Designing an antibody against the arginine-rich face of holo-[acyl-carrier-protein] synthase

The target is holo-[acyl-carrier-protein] synthase from Actinomycetes, an enzyme that attaches the phosphopantetheine arm to acyl carrier protein. The site is a chemical patchwork. Its helices present Leu20, Ala28 and Val39, which are apolar, beside the cationic Arg36 and Arg40 and the acidic Glu21. A loop adds Arg42, Pro43 and Ser44. A binder must therefore answer positive charge, satisfy polar groups and cover small greasy patches, all within a few residues of one another.

Target sequence: MTVVGIGVDLVHVPSFADQLEQPGTTFATAFLPGERSDVRSRPSDSARHFAVRWAAKEAVVKAWSASLHGEPPVMDEQVHHLIEVVADAWGRPRIRLHGEVAKHLDGHALEVSLSHDGDYAIAYVVLSR

The binder is an antibody Fv with a heavy chain (HC) and a light chain (LC), each numbered sequentially from its first residue. Each candidate carries one mutation and is compared with the parent, the best design so far. Structures and outcomes alike are computed by a prediction model; no experiment has confirmed them.

Starting design: VH: QVQLQQSDAELVKPGASVKISCKASGYNFLVYDMHWAKQKPEQGLEWIGYIDPLDGDTKYNEKFKGKATLTADKSSSTAYMQLNSLTSEDSAVYFCKRYTLKHWGQGTTLTVSS VL: DIQMTQSPASLSVSVGETVTITCRASENVKNELAWYQQKQGKSPQLLVYAASTLADGVPSRFSGSGSGTQYSLKINSLQSEDFGSYYCQHMYGYPYTFGGGTRLEIK

The predicted pose of the binder on its target:
Amino acid sequence: MTVVGIGVDLVHVPSFADQLEQPGTTFATAFLPGERSDVRSRPSDSARHFAVRWAAKEAVVKAWSASLHGEPPVMDEQVHHLIEVVADAWGRPRIRLHGEVAKHLDGHALEVSLSHDGDYAIAYVVLSR
Amino acid sequence: QVQLQQSDAELVKPGASVKISCKASGYNFLVYDMHWAKQKPEQGLEWIGYIDPLDGDTKYNEKFKGKATLTADKSSSTAYMQLNSLTSEDSAVYFCKRYTLKHWGQGTTLTVSS
Amino acid sequence: DIQMTQSPASLSVSVGETVTITCRASENVKNELAWYQQKQGKSPQLLVYAASTLADGVPSRFSGSGSGTQYSLKINSLQSEDFGSYYCQHMYGYPYTFGGGTRLEIK
């Protein structure tokens, strides 16, 4: 398999939490039932857990965009709800794709790493084919 | 300025049902689960359950299954708890509570009396 | 279900004293433990979450500690506004059970 794109996203957790909580925003709809369940398992730090999953979704979009360098975008609608962060029993993250994103990236592999420190969460994604 | 405004106190007869409301303002209602708790006078608190207002997913304490039903209305940013087949044991103050631990409704006193 | 055993059930103390309230969980709750203060006729107010993190606006005379199955809330230099009831609650798995409460009264 050959690396065709990488993406990184850094999220300032307090700023993200403020945006997530504003009345009328649609950020909540980006998170799938499994992701909401995983955040629920760590109730005292939900803002960071949402933020790092947002960073992962953004990093996937960036890795995919990088793989298309010199070519037009394939999709121009919001895709965050089609990119799911799944954790195993030990909390190790993976990316699960849905819908049109899954179709466009068929035959690709995604690897993700998540970290946080202080007020920041970071996601790093490698897209391979 | 997060506020959880609960409906007024209720005086009801045994066997009736009641629906307690919890209207949320000052935040995005869909982000956080809404939890409910029961407190009898001079007694401890009991966790009843939660509802995820985004998709309607619920979880109940086994003690309250069949007694309580949790629903949410996205358009009015309001969570509801219905209590069925009321008895004197259901007389209590009921609280709604936002998931992030710190925001509670003011409480709704339910009195079940013949 | 994880049971929370809170002690003492009541305590009579004077302003300026130091108070410790304990909660013992029947299983490890992995520091998913909150403390609340409740004044008569009011809703509970969060004091501490994640076992030891002080909620915003809570005076520094309050502190939480513990891990595993044993947790404590400490109130240094008790003030007149600190009298009321105190509850712990775990949030490690369902149901989210509360301790039985501690009534803190003026001596």
């Amino acid at each position: 398999m050959t690396v065709v794109g990488i993406g990184v996203d850094l999220v300032h957790v307090p700023s993200f939490a403020d945006q997530l909580e504003q009345p009328g925003t649609t950020f909540a709809t980006a998170f799938l039932p499994g992701e909401r369940s995983d955040v629920r398992s760590r109730p005292s730090d939900s803002a960071r857990h949402f933020a790092v999953r947002w960073a992962a979704k953004e990093a996937v979009v960036k890795a995919w965009s990088a793989s298309l360098h010199g070519e037009p975008p394939v999709m121009d609608e919001q895709v965050h709800h089609l990119i799911e962060v799944v954790a195993d029993a030990w909390g190790r993250p993976r990316i699960r794709l849905h819908g049109e994103v899954a179709k466009h990236l068929d035959g690709h592999a995604l690897e993700v790493s998540l970290s946080h420190d202080g007020d920041y969460a970071i996601a790093y994604v490698v897209l391979s084919r | 300025q997060v506020q959880l405004q609960q409906s007024d106190a209720e005086l009801v007869k045994p066997g009736a049902s009641v629906k307690i409301s919890c209207k949320a303002s000052g935040y995005n209602f869909l982000v956080y689960d809404m939890h409910w708790a029961k407190q009898k006078p001079e007694q401890g608190l009991e966790w009843i359950g939660y509802i995820d207002p985004l998709d309607g997913d619920t979880k109940y304490n086994e003690k309250f299954k069949g007694k309580a039903t949790l629903t949410a209305d996205k358009s009015s940013s309001t969570a509801y708890m219905q209590l069925n087949s009321l008895t004197s044991e259901d007389s209590a103050v009921y609280f709604c509570k936002r998931y992030t631990l710190k925001h509670w409704g003011q409480g709704t006193t339910l009195t079940v009396s013949s | 279900d994880i049971q929370m055993t809170q002690s003492p059930a009541s305590l009579s103390v004077s302003v300026g004293e130091t108070v410790t309230i304990t909660c013992r969980a029947s299983e490890n709750v992995k520091n998913e433990l909150a403390w609340y203060q409740q004044k008569q006729g009011k809703s509970p107010q969060l004091l501490v979450y994640a076992a030891s993190t002080l909620a915003d606006g809570v005076p520094s005379r309050f502190s939480g500690s513990g891990s595993g199955t044993q947790y404590s809330l400490k109130i240094n230099s008790l003030q007149s506004e600190d009298f009321g009831s105190y509850y712990c609650q775990h949030m490690y798995g369902y149901p989210y059970t509360f301790g039985g409460g501690t009534r803190l009264e003026i001596k």

1. The first candidate carries HC Val31→Thr, in CDR-H1. In the parent, the Val31 side chain packs against the target's Leu20, while its backbone hydrogen-bonds to Arg36. The mutation is predicted to be strongly harmful, and the parent stays. The model no longer settles on a reliable placement for Thr31. The two side chains are similar in size, so a likely reason is polarity: threonine sets a hydroxyl where valine offers only hydrocarbon to Leu20.

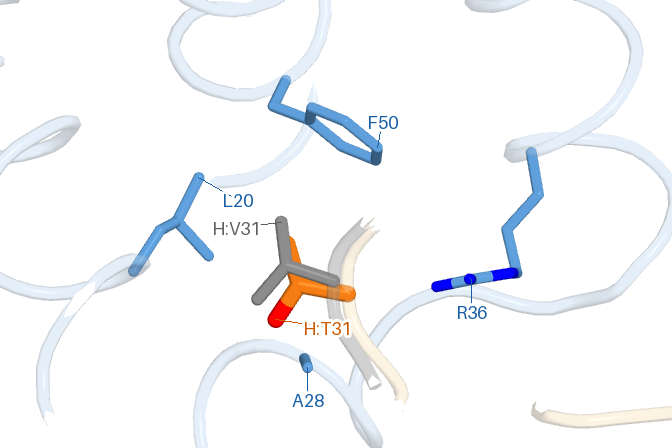
HC Val31→Thr near target residues Leu20, Ala28, Arg36 and Phe50, with the old side chain in gray, the new one in orange and the target in blue. Throughout, dashed lines are the polar contacts of just the one model drawn; the description keeps to bonds found in a majority of the models.

2. Next comes HC Leu101→Tyr, in CDR-H3. Leu101 has no lasting contact with the target. The candidate scores above the parent and replaces it, so Tyr101 is carried forward. The new side chain only grazes the target's Ser46, too little to account for the gain by itself. Perhaps a large aromatic ring with a polar hydroxyl simply suits this mixed surface better than leucine does.

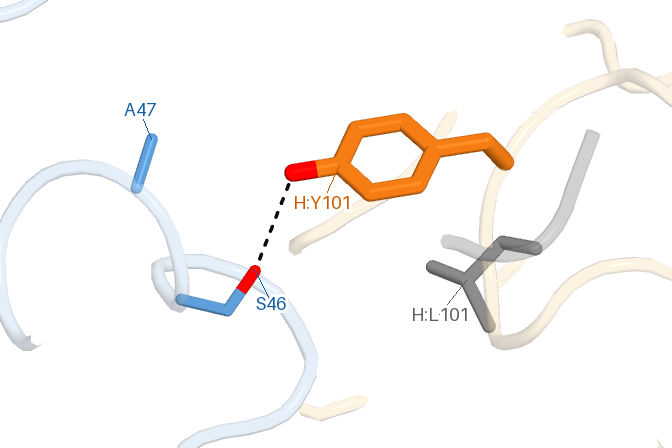
HC Leu101→Tyr beside target residues Ser46 and Ala47.

3. HC Leu54→Phe changes CDR-H2, where Leu54 packs against the target's Arg36. By the score, this candidate is far inferior, and Leu54 is retained. No dependable position emerges for Phe54. Both side chains are apolar, so size is the more likely problem: the bulkier phenyl ring may not fit the space that leucine fills.

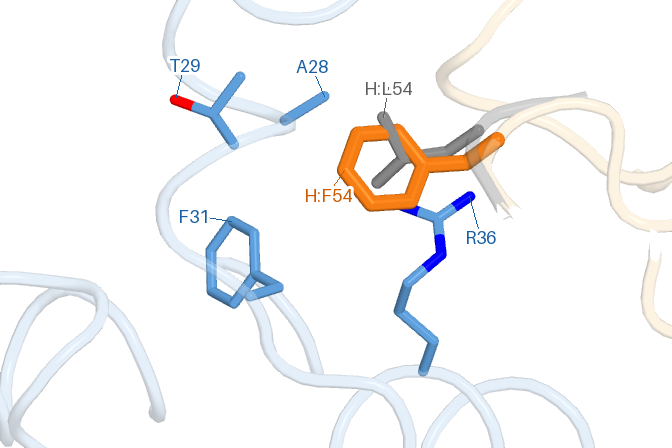
HC Leu54→Phe near target residues Ala28, Thr29, Phe31 and Arg36.

4. Attention moves to the light chain with LC Glu32→Asp, in CDR-L1. Glu32 packs against the target's Pro43 and hydrogen-bonds to Ser44, through both that residue's backbone and its side chain. The shorter acid is expected to reduce affinity severely, so the parent is unchanged. The model cannot place Asp32 with confidence. Charge is conserved here, which points to length: aspartate is one carbon shorter and may not reach both neighbors.

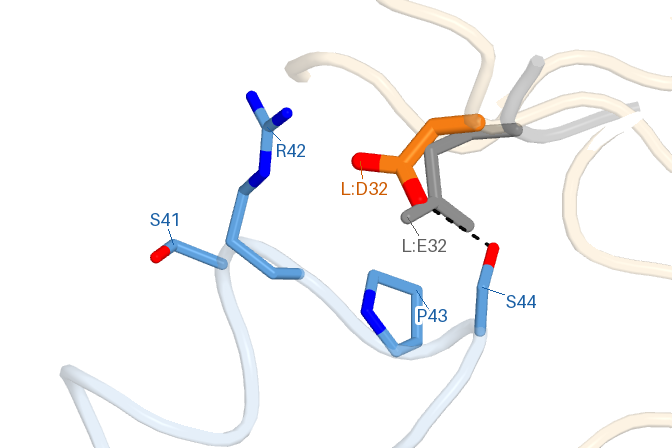
LC Glu32→Asp near target residues Ser41, Arg42, Pro43 and Ser44.

5. HC Asp52→Gly removes a CDR-H2 side chain that forms salt bridges with both Arg36 and Arg40 of the target. Surprisingly, the mutation is predicted to be harmless, roughly level with the parent, which is kept. Gly52 scarcely meets Arg40, and hydrogen bonds from HC Leu30, Val31 and Tyr50 to the arginines disappear. In exchange, HC Asp55 forms a salt bridge with Arg40, and HC Tyr99 packs against Ser44 and hydrogen-bonds to it. A nearby acid probably makes up for much of the lost charge.

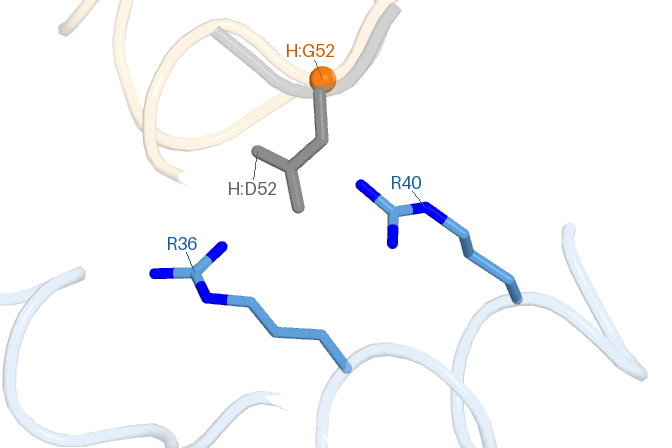
HC Asp52→Gly facing target residues Arg36 and Arg40.

6. HC Asn28→Val returns to CDR-H1. Asn28 shares a backbone-to-backbone hydrogen bond with the target's Glu21 and packs against it, while its side chain hydrogen-bonds to Thr25, at both backbone and side chain. The candidate scores far below the parent and is set aside. Val28 has no trustworthy modelled position. The valine side chain cannot hydrogen-bond, so the links to Thr25 would have no replacement.

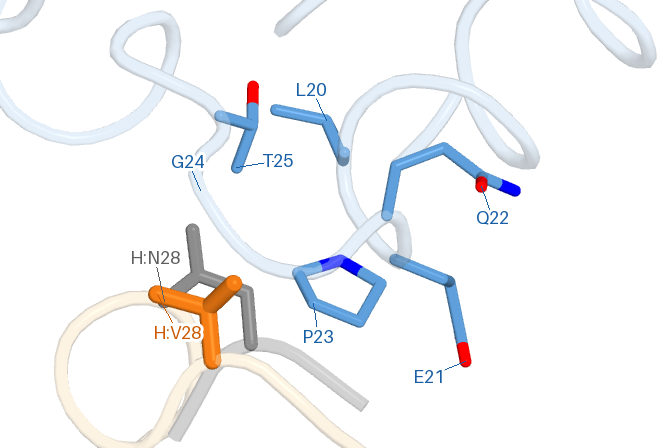
HC Asn28→Val among target residues Leu20, Glu21, Gln22, Pro23, Gly24 and Thr25.

7. HC Tyr32→Phe deletes a single hydroxyl in CDR-H1. Tyr32 packs against the target's Glu21 and also hydrogen-bonds to it. The loss is predicted to diminish binding, and Tyr32 remains in the parent. Phe32 still packs against Glu21, and HC Val31 picks up a contact with Ala28, but the hydrogen bond is gone. The ring alone appears not to satisfy a charged, polar partner.

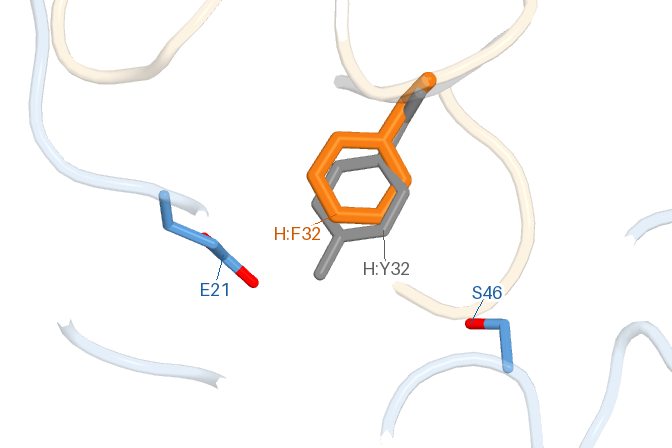
HC Tyr32→Phe near target residues Glu21 and Ser46.

8. LC Glu32→Ile revisits the CDR-L1 position that packs against Pro43 and hydrogen-bonds to the backbone and side chain of Ser44. This time the acid gives way to a branched hydrocarbon. Binding is expected to be much weaker, and the parent keeps Glu32. Again the model offers no firm placement for the new residue. Isoleucine could still cover proline, but its side chain has nothing with which to hydrogen-bond to the serine.

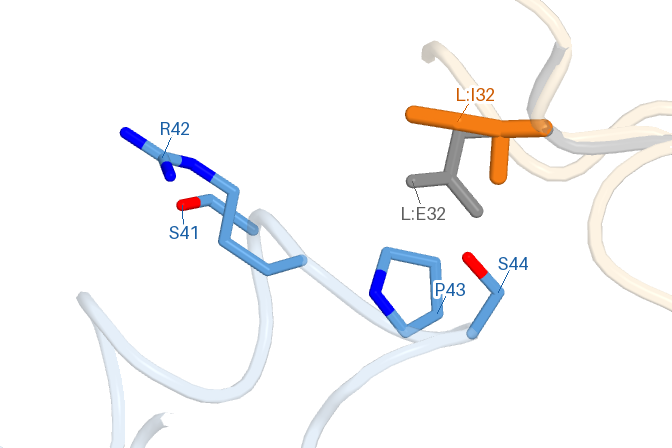
LC Glu32→Ile, laid onto the earlier design's pose, near target residues Ser41, Arg42, Pro43 and Ser44.

9. HC Tyr99→Phe trims a hydroxyl from CDR-H3. In the current parent, Tyr99 packs against the target's Pro43 and Ser46. The candidate is far superior by the score and becomes the new parent, carrying Phe99 alongside Tyr101. Phe99 keeps both contacts and adds Arg40, while LC Glu32 now also packs against Ser44. Since Tyr99 has no hydrogen bond to the target in this parent, removing its hydroxyl probably costs little, and the less polar ring suits proline.

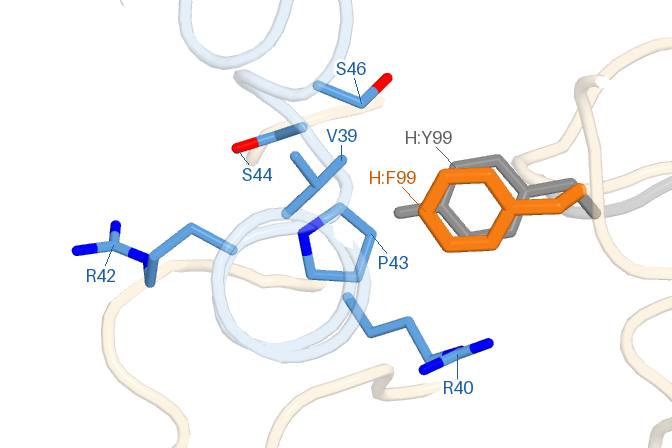
HC Tyr99→Phe among target residues Val39, Arg40, Arg42, Pro43, Ser44 and Ser46.

10. HC Asp57→Pro lies in CDR-H2, at the margin of the site, where Asp57 makes only fleeting contact with the target's Arg40. The score hardly moves, and the parent stands. Pro57 has no lasting contact with the target. So slight a touch probably contributes little, even though the charges are opposite.

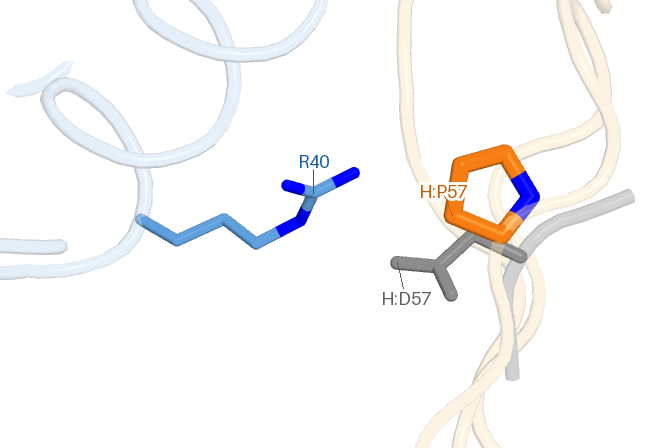
HC Asp57→Pro near target residue Arg40.

11. HC Thr100→Pro sits between the two altered residues of CDR-H3. Thr100 packs against the target's Pro43. The mutation is predicted to boost binding, and Pro100 joins Phe99 and Tyr101 in the parent. The new residue packs against the same Pro43, so the contacts do not explain the gain. One possibility is that proline, the more rigid residue, helps hold the loop in a favorable shape.

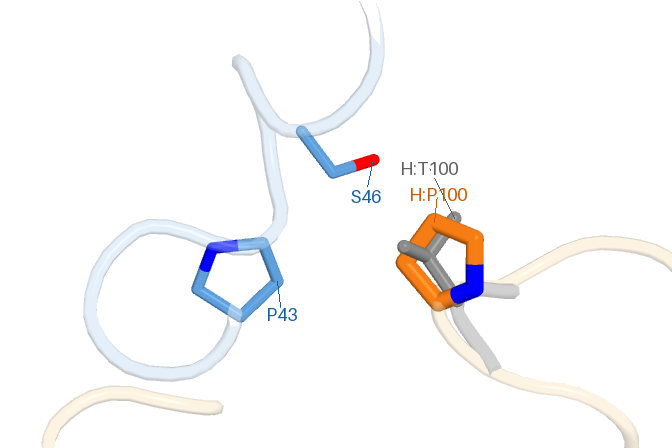
HC Thr100→Pro near target residues Pro43 and Ser46.

12. HC Asp33→Leu replaces an acid in CDR-H1 that forms a salt bridge with the target's Arg40. The candidate scores below the parent, which retains Asp33. Leu33 packs against Arg40, and HC Asp55 gains a salt bridge with Arg36. However, the backbone hydrogen bonds from HC Leu30 and Val31 to Arg36 vanish, as does Tyr50's bond to Arg40; Val31 bonds to Arg40 instead. Hydrocarbon packing is probably a poor substitute for a negative charge facing arginine.

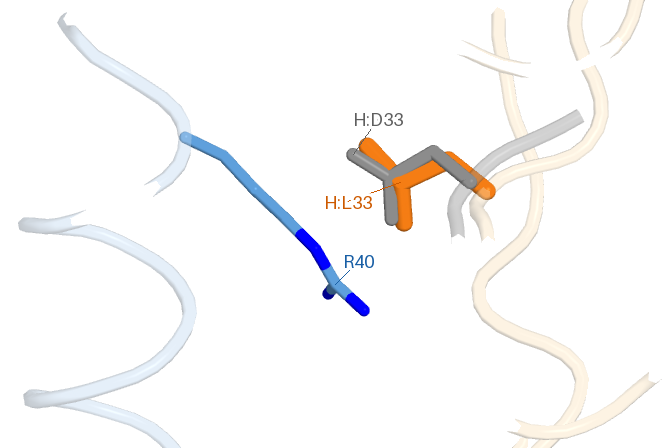
HC Asp33→Leu against target residue Arg40.

13. LC Lys30→Arg exchanges one cation for another in CDR-L1, at a residue with no lasting contact with the target. It is predicted to be neutral, and the parent is unchanged. Arg30 does not engage the target either, which fits the flat score. The hydrogen bond from HC Tyr32 to Glu21 is absent from this model, a shift that the mutation does not obviously explain.

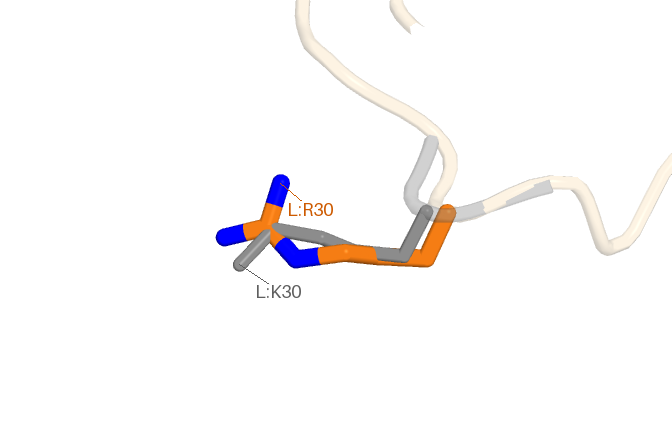
LC Lys30→Arg, with no target residue close enough to be drawn.

14. HC Pro100→Leu tests the CDR-H3 position again, where Pro100 packs against the target's Pro43. The change is predicted to be severely harmful, so Pro100 stays. Leu100 actually touches more, reaching both Pro43 and Ser44, yet Phe99 loses its packing against Arg40 and Ser46. A more flexible residue here may let the loop shift, costing more around Phe99 than leucine itself gains.

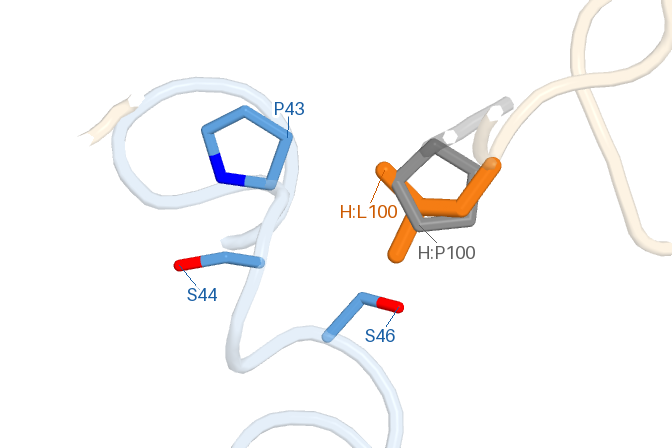
HC Pro100→Leu near target residues Pro43, Ser44 and Ser46.

15. HC Leu30→Thr alters a CDR-H1 residue whose recorded contact is a backbone hydrogen bond to the target's Arg36. Its score is about equal to the parent's, and Leu30 is kept. Thr30 preserves the same hydrogen bond. Because the backbone makes it, the side chain can probably change at little cost.

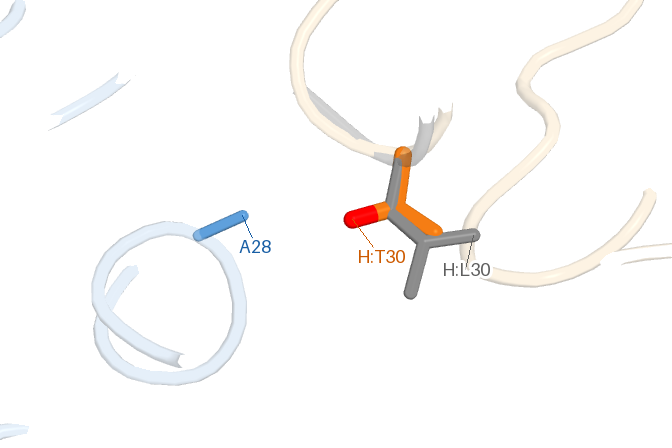
HC Leu30→Thr near target residue Ala28.

The best design overall is the parent left standing: the start plus HC Tyr99→Phe, Thr100→Pro and Leu101→Tyr. It is predicted to be far superior to the starting design. In its model, Tyr101 packs against Pro43 and Ser44, a fuller contact than when it was introduced.

Final design: VH: QVQLQQSDAELVKPGASVKISCKASGYNFLVYDMHWAKQKPEQGLEWIGYIDPLDGDTKYNEKFKGKATLTADKSSSTAYMQLNSLTSEDSAVYFCKRFPYKHWGQGTTLTVSS VL: DIQMTQSPASLSVSVGETVTITCRASENVKNELAWYQQKQGKSPQLLVYAASTLADGVPSRFSGSGSGTQYSLKINSLQSEDFGSYYCQHMYGYPYTFGGGTRLEIK

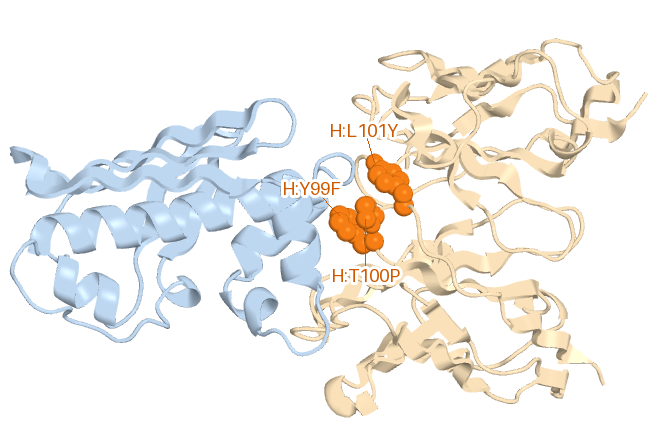
The whole final complex, with the target in pale blue, the binder in pale orange and the side chains that differ from the start as orange spheres.

What does this target want from a binder? The predictions favor negative charge facing Arg36 and Arg40. HC Asp33 should stay acidic, whereas Asp52 tolerates glycine, perhaps because Asp55 can step in. Near Glu21 and Thr25, they favor polar side chains that can hydrogen-bond: asparagine at HC 28 and tyrosine, with its hydroxyl, at HC 32. LC 32 calls for glutamate, since neither a shorter acid nor a hydrocarbon of similar bulk serves Pro43 and Ser44.

Around the apolar patches, fit matters as much as greasiness. HC 31 favors valine over threonine, and HC 54 favors leucine over phenylalanine. In CDR-H3, the predictions favor phenylalanine at 99, proline at 100 and tyrosine at 101, although the reasons at 100 and 101 remain uncertain. HC 30, HC 57 and LC 30 tolerate the single substitution tried at each. The changes to avoid are those that strip charge or hydrogen bonds from residues facing Arg40, Glu21, Thr25 or Ser44, crowd Leu54's place, or disturb the CDR-H3 loop that holds Phe99 against Arg40, Pro43 and Ser46.